# Exploring a minibinder for a LarC family protein

The target is a bacterial LarC family nickel insertion protein.

Target sequence: MRGRHSRTGGTSQPPPHLSRRKKKGLTHPSVGAGYQRADTDTVDIIETNIDDMSPEITGYVMEKLFAHGALDVFLTPIFMKKGRAATKITVLCHADYRDRLIEMLLTETTTFGVRLSSATRVKLRRDFIQIETQWGPIQAKRGYLNGTLIKTVPEYEDCKRVAEENNVPIRDVYVETLRAITPLTTQNHSAHR

Starting minibinder: GGDFEDLSPVLPQFTREELRSLAAALKENLQEMHERGADPRDIENVARALMQVMMYLARMDAQ

Predicted structure:
Amino acid sequence: MRGRHSRTGGTSQPPPHLSRRKKKGLTHPSVGAGYQRADTDTVDIIETNIDDMSPEITGYVMEKLFAHGALDVFLTPIFMKKGRAATKITVLCHADYRDRLIEMLLTETTTFGVRLSSATRVKLRRDFIQIETQWGPIQAKRGYLNGTLIKTVPEYEDCKRVAEENNVPIRDVYVETLRAITPLTTQNHSAHR
Amino acid sequence: GGDFEDLSPVLPQFTREELRSLAAALKENLQEMHERGADPRDIENVARALMQVMMYLARMDAQ
Repeated sequence: MRGRHSRTGGTSQPPPHLSRRKKKGLTHPSVGAGYQRADTDTVDIIETNIDDMSPEITGYVMEKLFAHGALDVFLTPIFMKKGRAATKITVLCHADYRDRLIEMLLTETTTFGVRLSSATRVKLRRDFIQIETQWGPIQAKRGYLNGTLIKTVPEYEDCKRVAEENNVPIRDVYVETLRAITPLTTQNHSAHR
Repeated sequence: GGDFEDLSPVLPQFTREELRSLAAALKENLQEMHERGADPRDIENVARALMQVMMYLARMDAQ
């Protein structure tokens, strides 16, 4: 009765839940079928070319875009007609934020228009653990590819809170948490070639 | 009052790899904050921190 599962995504729930689809592997991802659909989403892409923004204004616009729902914002150097140096602004977002971000680009930059497209993203399955540090617990996010843990990343807000509460540099908290995730022995590094 | 932290003094303490990891974490944190409708002041704090990290990385990459 196994091996030939019939798990087809019948439920379109957005579940960061503990359902049987969590980490039990009751329905296994198939590497041979490519990526699982539960680990994909669609993002909208908004692009425009700007040739007259100062670095200060650019930083302000990017900050506002992130604060208003952008998933990512990045700049690409380009050359336009007649060899003019310019910058392409690219914004990734979910559909619920798209119109607001379009309006923000049209009002906060000199552009007269934006280009829209979309992309499918493939994402790692994720869960969370707590990492004990000398300053207290810090949540870390784990990422899995086809059931295999391949990365663990500390949560910044927990690192910031711990750093502030203990009056220590945030970098020390972040690095200590990373080392606690990876049980490395520093003595072996100095003894080997 | 609801000041955003200035991370600029501490950013030189991080390696490039650590900064890239931090930027990725801040982007994910912002996405989660937007999804749950977090306080706009907290969102602005994280967005500013993210921008400081990204600007510093851009300067390192321009070397």

All structures here are computed, and each binding outcome is judged from those modelled interfaces rather than measured.

## S21I, A47W and M54W

Ser21, in binder helix 2, grazes the target's Val153 and Tyr174. In helix 3, Ala47 and Met54 rest against target Phe66, with Ala47 also touching Ala67. What do an isoleucine and two tryptophans do here?

Prediction: Predicted binding is much weaker, so the starting design remains the current lead. No reliable pose emerges. Crowding around Phe66 is plausible, but the three effects cannot be separated.

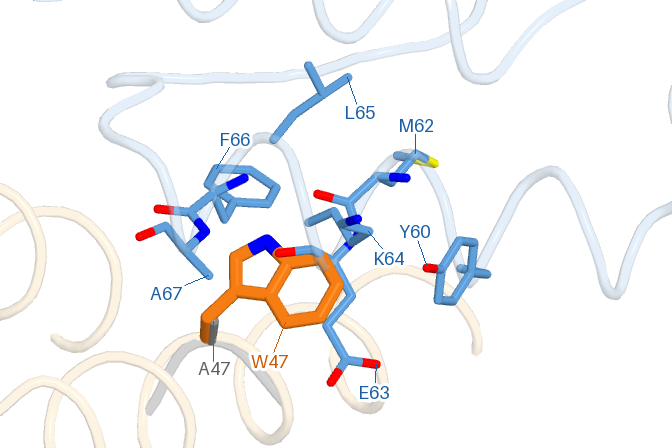
A47W overlaid on the earlier pose near target Phe66 and Ala67, with the old side chain gray, the new one orange and target residues blue. These views use one predicted model apiece and draw its polar contacts as dashes; some don't hold up in repeat predictions, and the text doesn't count them.

## L7Y and K27R

Leu7, in binder helix 1, has no steady partner, while Lys27 in helix 2 touches target Phe66 and forms a salt bridge with Asp72. How do tyrosine and arginine compare?

Prediction: The mutant has lower predicted affinity and is dropped. Tyr7 reaches target Arg171, and Arg27 keeps the salt bridge but leaves Phe66. These contacts do not clearly explain the decline.

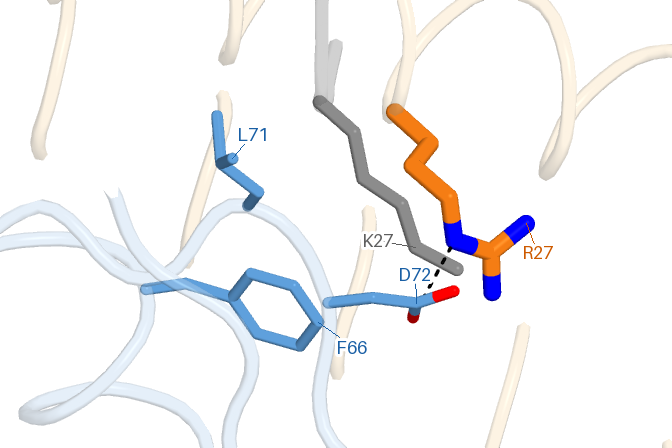
K27R beside target Phe66, Leu71 and Asp72.

## F14Y, E18F and N29Q

The binder's loop residue Phe14 lies against target Arg171. In helix 2, Glu18 and Asn29 brush target Tyr174 and Glu157, respectively. What happens when all three grow larger?

Prediction: Much weaker predicted binding rules this mutant out. It has no dependable pose, so contacts cannot reveal the cause.

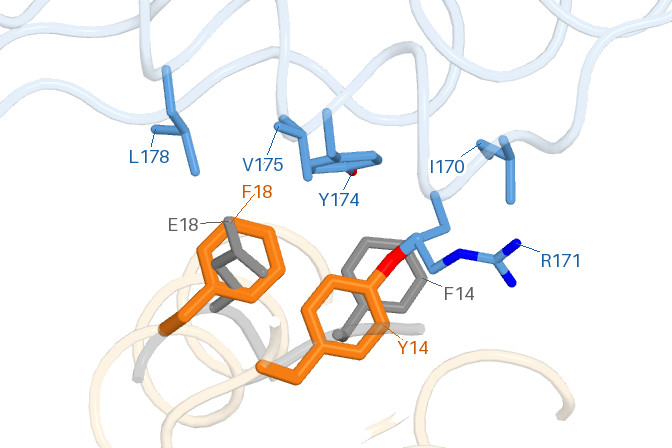
F14Y and E18F near target Arg171, Tyr174 and Leu178.

## E5D, S21H and K27V

The binder's loop residue Glu5 forms a salt bridge with target Lys160, as Lys27 does with target Asp72, while Ser21 makes only glancing contact. How does this trio of substitutions fare?

Prediction: Predicted affinity is lower, and the current lead stays. The binder's placement is uncertain. Valine cannot form a salt bridge, which may contribute.

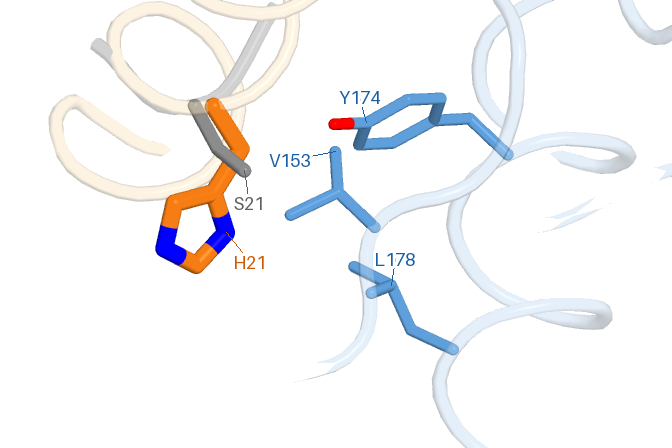
S21H overlaid on the earlier pose near target Val153, Tyr174 and Leu178.

## E5R, E18Q and L22F

Binder Glu5 pairs with target Lys160. In helix 2, Glu18 skims target Tyr174 and Leu22 sits against it. What follows from reversing one charge, removing another and adding a ring?

Prediction: Binding is predicted to be weaker, and nothing is kept. The pose shifts: Phe22 meets target Tyr174, Val175 and Leu178, and binder Phe4 gains contacts, but Arg5 and Gln18 have no steady partners. Binder Phe14 and Leu26 leave target Arg171 and Tyr156. The lost salt bridge and packing may outweigh the gains.

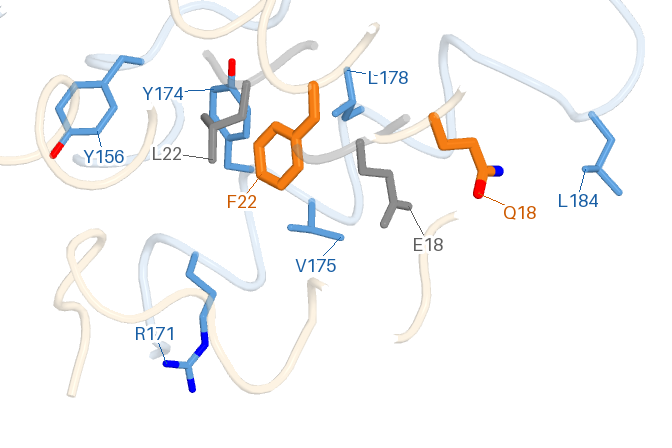
L22F and E18Q near target Tyr174, Val175 and Leu178.

## E18V and E35D

Two glutamates in binder helix 2 only just reach the target, Glu18 at Tyr174 and Glu35 at Tyr97. Does replacing them with valine and aspartate matter?

Prediction: Predicted affinity falls, so both glutamates stay. There is no trustworthy pose to inspect. Valine and aspartate both favor helices less than glutamate does, so helix 2 may be less stable.

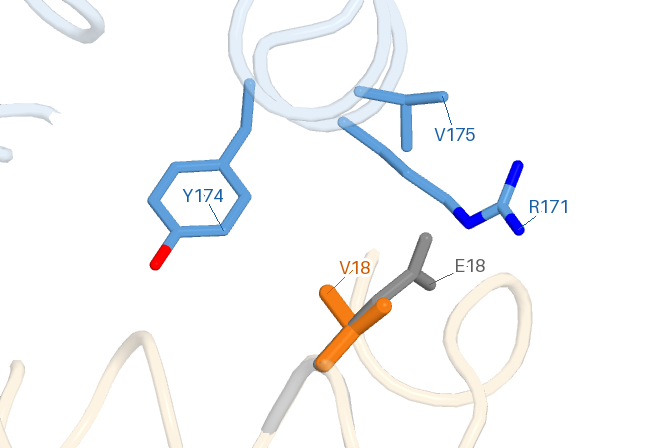
E18V overlaid on the earlier pose near target Arg171, Tyr174 and Val175.

## A25S and L26I

Midway along binder helix 2, Ala25 grazes target Val153 and Pro154, and Leu26 leans on target Tyr156. What comes of adding a hydroxyl and moving a branch?

Prediction: Predicted binding is stronger, and this mutant becomes the current lead. Ser25 lightly touches target Pro154, Glu155 and Tyr156, while Ile26 stays against Tyr156. The local fit may improve, though these small changes do not single out either substitution.

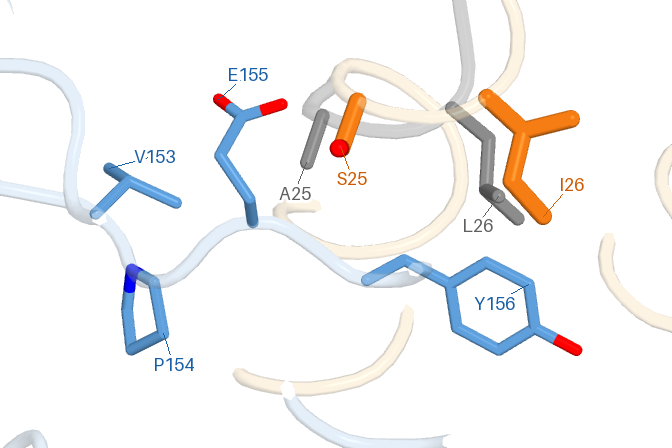
A25S and L26I beside target Val153, Pro154, Glu155 and Tyr156.

## T15E and A47P

Thr15 sits in a binder loop with no steady target contact, and Ala47 nestles against target Phe66 and Ala67. How do glutamate and proline behave in their places?

Prediction: Predicted affinity is far lower, and the pair is discarded. Glu15 finds no partner and Pro47 keeps alanine's neighbors, but the pose shifts. Binder Phe14 loses target Tyr174, and binder His34 loses packing with Ala67 and His68. Proline lacks a backbone hydrogen-bond donor and probably distorts helix 3.

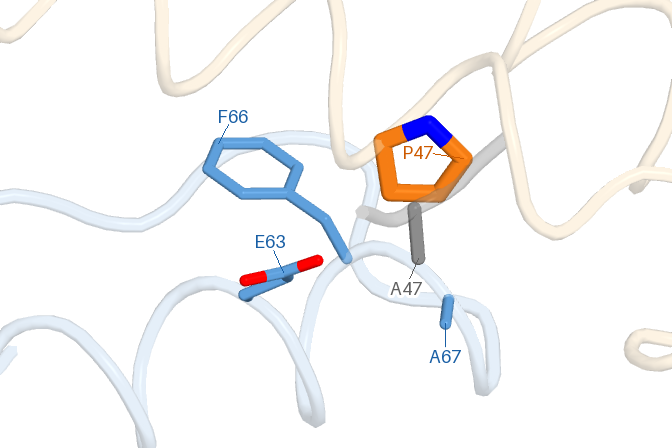
A47P beside target Glu63, Phe66 and Ala67.

## F4Y, E5D and Q13G

In the binder's opening loop, Phe4 has no steady contact and Glu5 pairs with target Lys160. Gln13, in helix 1, rests on target Arg171. What if the first gains a hydroxyl and the other two shrink?

Prediction: Higher predicted affinity makes this the current lead. Tyr4 lies against target Lys160, Ala163, Glu164 and Val168, hydrogen bonding to the backbones of Ala163 and Val168. Asp5 keeps the salt bridge, while Gly13 scarcely reaches Arg171. The tyrosine anchor is a likely explanation, although no mutant tests it alone.

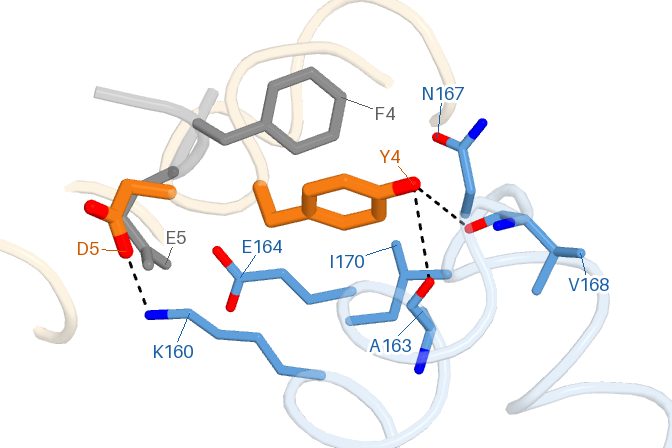
F4Y and E5D near target Lys160, Ala163 and Val168, with the old binder overlaid on the new pose.

## F14Y, S21V and M51Q

In the current lead, Phe14 contacts target Arg171, Tyr174 and Val175, and Ser21 hydrogen bonds to Tyr174. Met51, in helix 3, covers target Met62, Glu63 and Phe66. What does changing the polarity of all three do?

Prediction: Predicted binding weakens sharply, and none is retained. Tyr14 holds only Arg171, adding a hydrogen bond to its backbone. Val21 merely brushes target Val153, Gln51 trades Phe66 for target Gly59, and binder Tyr4 loses a hydrogen bond. A looser grip on Tyr174 and Phe66 may be responsible.

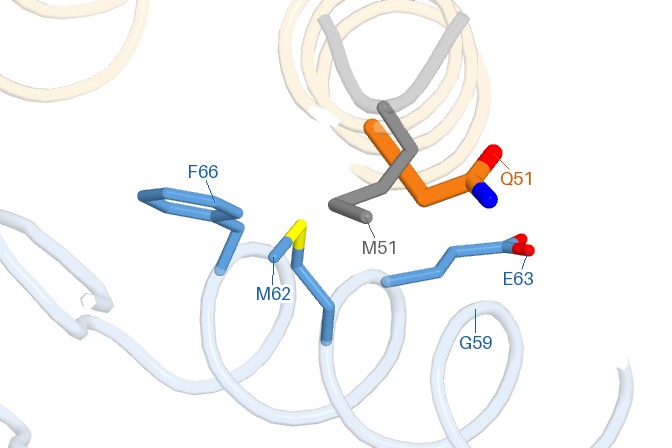
M51Q beside target Gly59, Met62, Glu63 and Phe66.

## Q31L and R48I

Gln31, in binder helix 2, touches target Leu71, and Arg48 in helix 3 forms a salt bridge with target Glu63. How do two hydrophobic replacements fare?

Prediction: The mutant is set aside with much lower predicted affinity. Both new residues keep their neighbors, but the salt bridge disappears and binder Glu44 now sits close to the similarly charged Glu63. Binder Tyr4 also loses both hydrogen bonds to the target backbone. Uncompensated negative charge could be part of the cost.

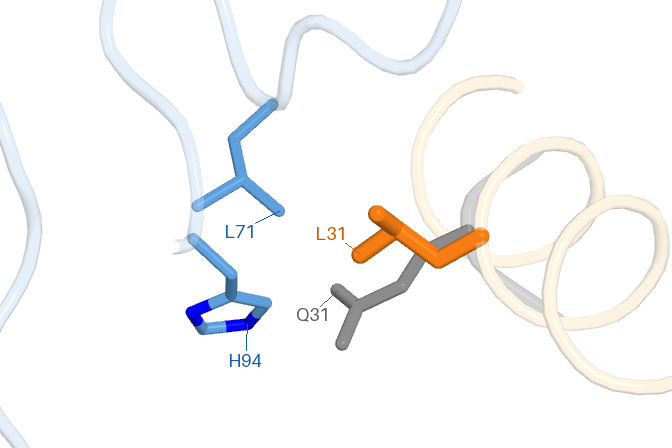
Q31L beside target Leu71 and His94.

## E28R, Q31F and L50K

In binder helix 2, Glu28 forms salt bridges with target Arg126 and Lys141, and Gln31 meets target Leu71. Leu50, in helix 3, presses on target Phe66. What is the effect of two positive charges and a ring?

Prediction: Binding is predicted to be far weaker, leaving the current lead in place. No convincing pose is found. Arg28 would probably repel its basic neighbors, and Lys50 would bring charge into a hydrophobic patch.

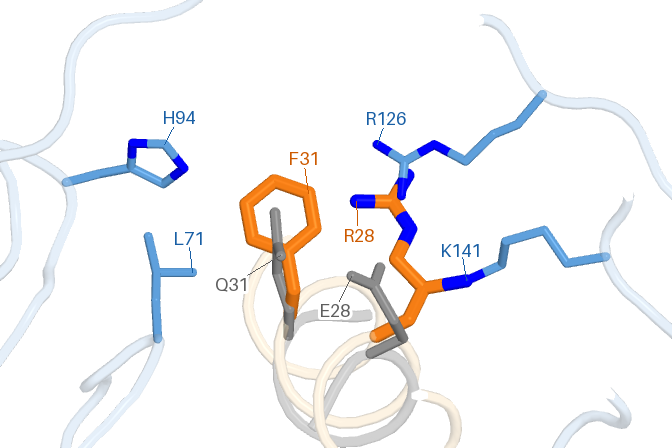
E28R and Q31F near target Leu71, His94, Arg126 and Lys141.

## R20L, A24L and V46T

Arg20 and Ala24, in binder helix 2, have no steady target contacts, and Val46 in helix 3 skims target Tyr156 and Glu157. Do two leucines and a threonine make a difference?

Prediction: Predicted affinity is higher, and all three join the current lead. Leu20 has no steady partner, Leu24 grazes target Val153, and Thr46 grazes Tyr156. Binder Glu32 even comes close to the like-charged Glu157, so the contacts do not explain the gain.

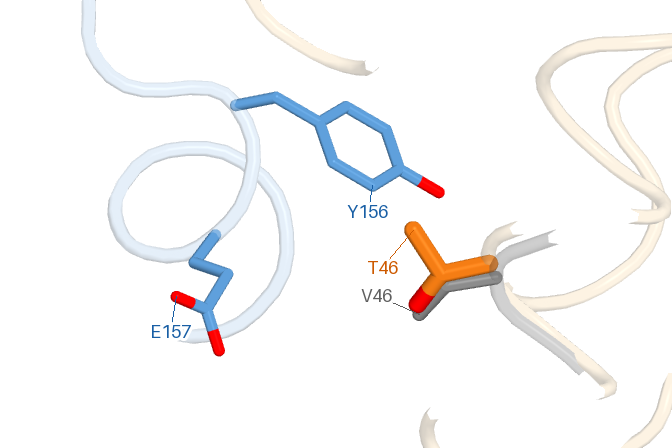
V46T near target Tyr156 and Glu157.

## E18F, L30I and M54D

Binder Glu18 now rests on target Leu178, while Leu30 in helix 2 and Met54 in helix 3 both touch target Phe66. How does the interface respond to phenylalanine, isoleucine and aspartate?

Prediction: Predicted binding is much weaker, and the substitutions are dropped. Without a reliable pose the cause is uncertain, but a charged aspartate seems poorly suited to covering Phe66.

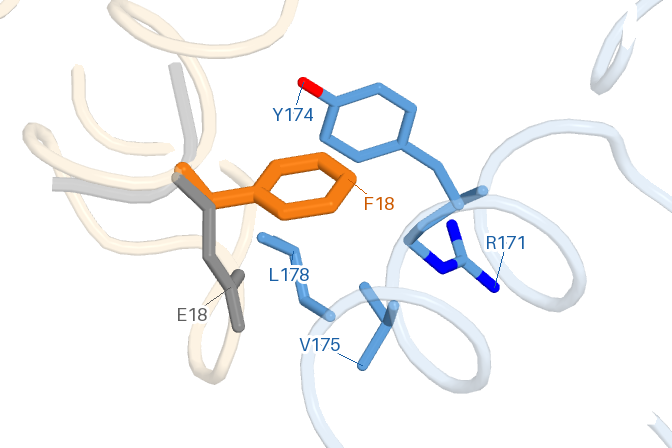
E18F overlaid on the earlier pose near target Arg171, Tyr174 and Leu178.

## V10H, F14W and N29R

Val10, in binder helix 1, touches target Arg171, and Phe14 spans Arg171, Tyr174 and Val175. Binder Asn29 hydrogen bonds to target Glu155 and the backbones of Tyr156 and Glu157. What do larger side chains bring?

Prediction: Predicted affinity is lower, so the current lead stands. His10 has no steady contact, Trp14 trades Val175 for target Ile170, and Arg29 rests on Glu157 without asparagine's hydrogen bonds. Those losses may outweigh new polar links from binder Gly13 and Glu18 to Arg171.

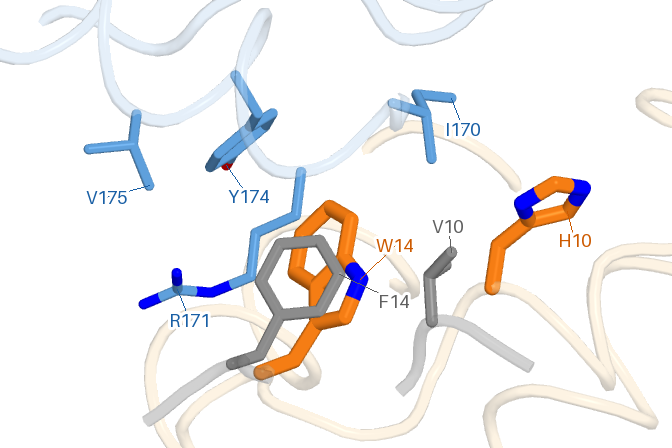
F14W and V10H near target Ile170, Arg171, Tyr174 and Val175.

## The final design

The best design carries F4Y, E5D, Q13G, R20L, A24L, A25S, L26I and V46T. Its predicted binding is much stronger than the starting design's, and its interface is modelled with confidence.

Final sequence: GGDYDDLSPVLPGFTREELLSLALSIKENLQEMHERGADPRDIENTARALMQVMMYLARMDAQ

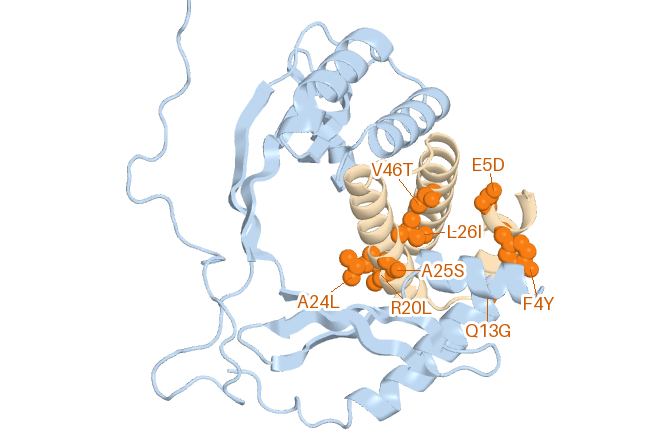
The final complex, with the target pale blue, the binder pale orange and substituted side chains as orange spheres.

## What this target wants

The predictions favor a hydrophobic cover for target Phe66, supplied by binder Leu30, Leu50, Met51, Met54 and a small Ala47. A second patch sets binder Phe14, Leu22 and Ile26 against the surface formed by target Tyr156, Arg171 and Tyr174.

They also favor polar groups that reach the target's backbone, as binder Tyr4, Ser25, Asn29 and His34 do in the final model, along with Ser21 bonding to target Tyr174. Complementary charges complete the interface: acidic binder residues at 5 and 28 face target Lys160 and the Arg126/Lys141 pair, and basic ones at 27 and 48 face target Asp72 and Glu63.

The predictions disfavor mutants with tryptophan or proline at binder position 47, polar or charged residues at 50, 51 or 54, broken salt bridges, or replacements for Phe14 or Glu18. Every mutant combines substitutions, so these position-by-position preferences remain inferences.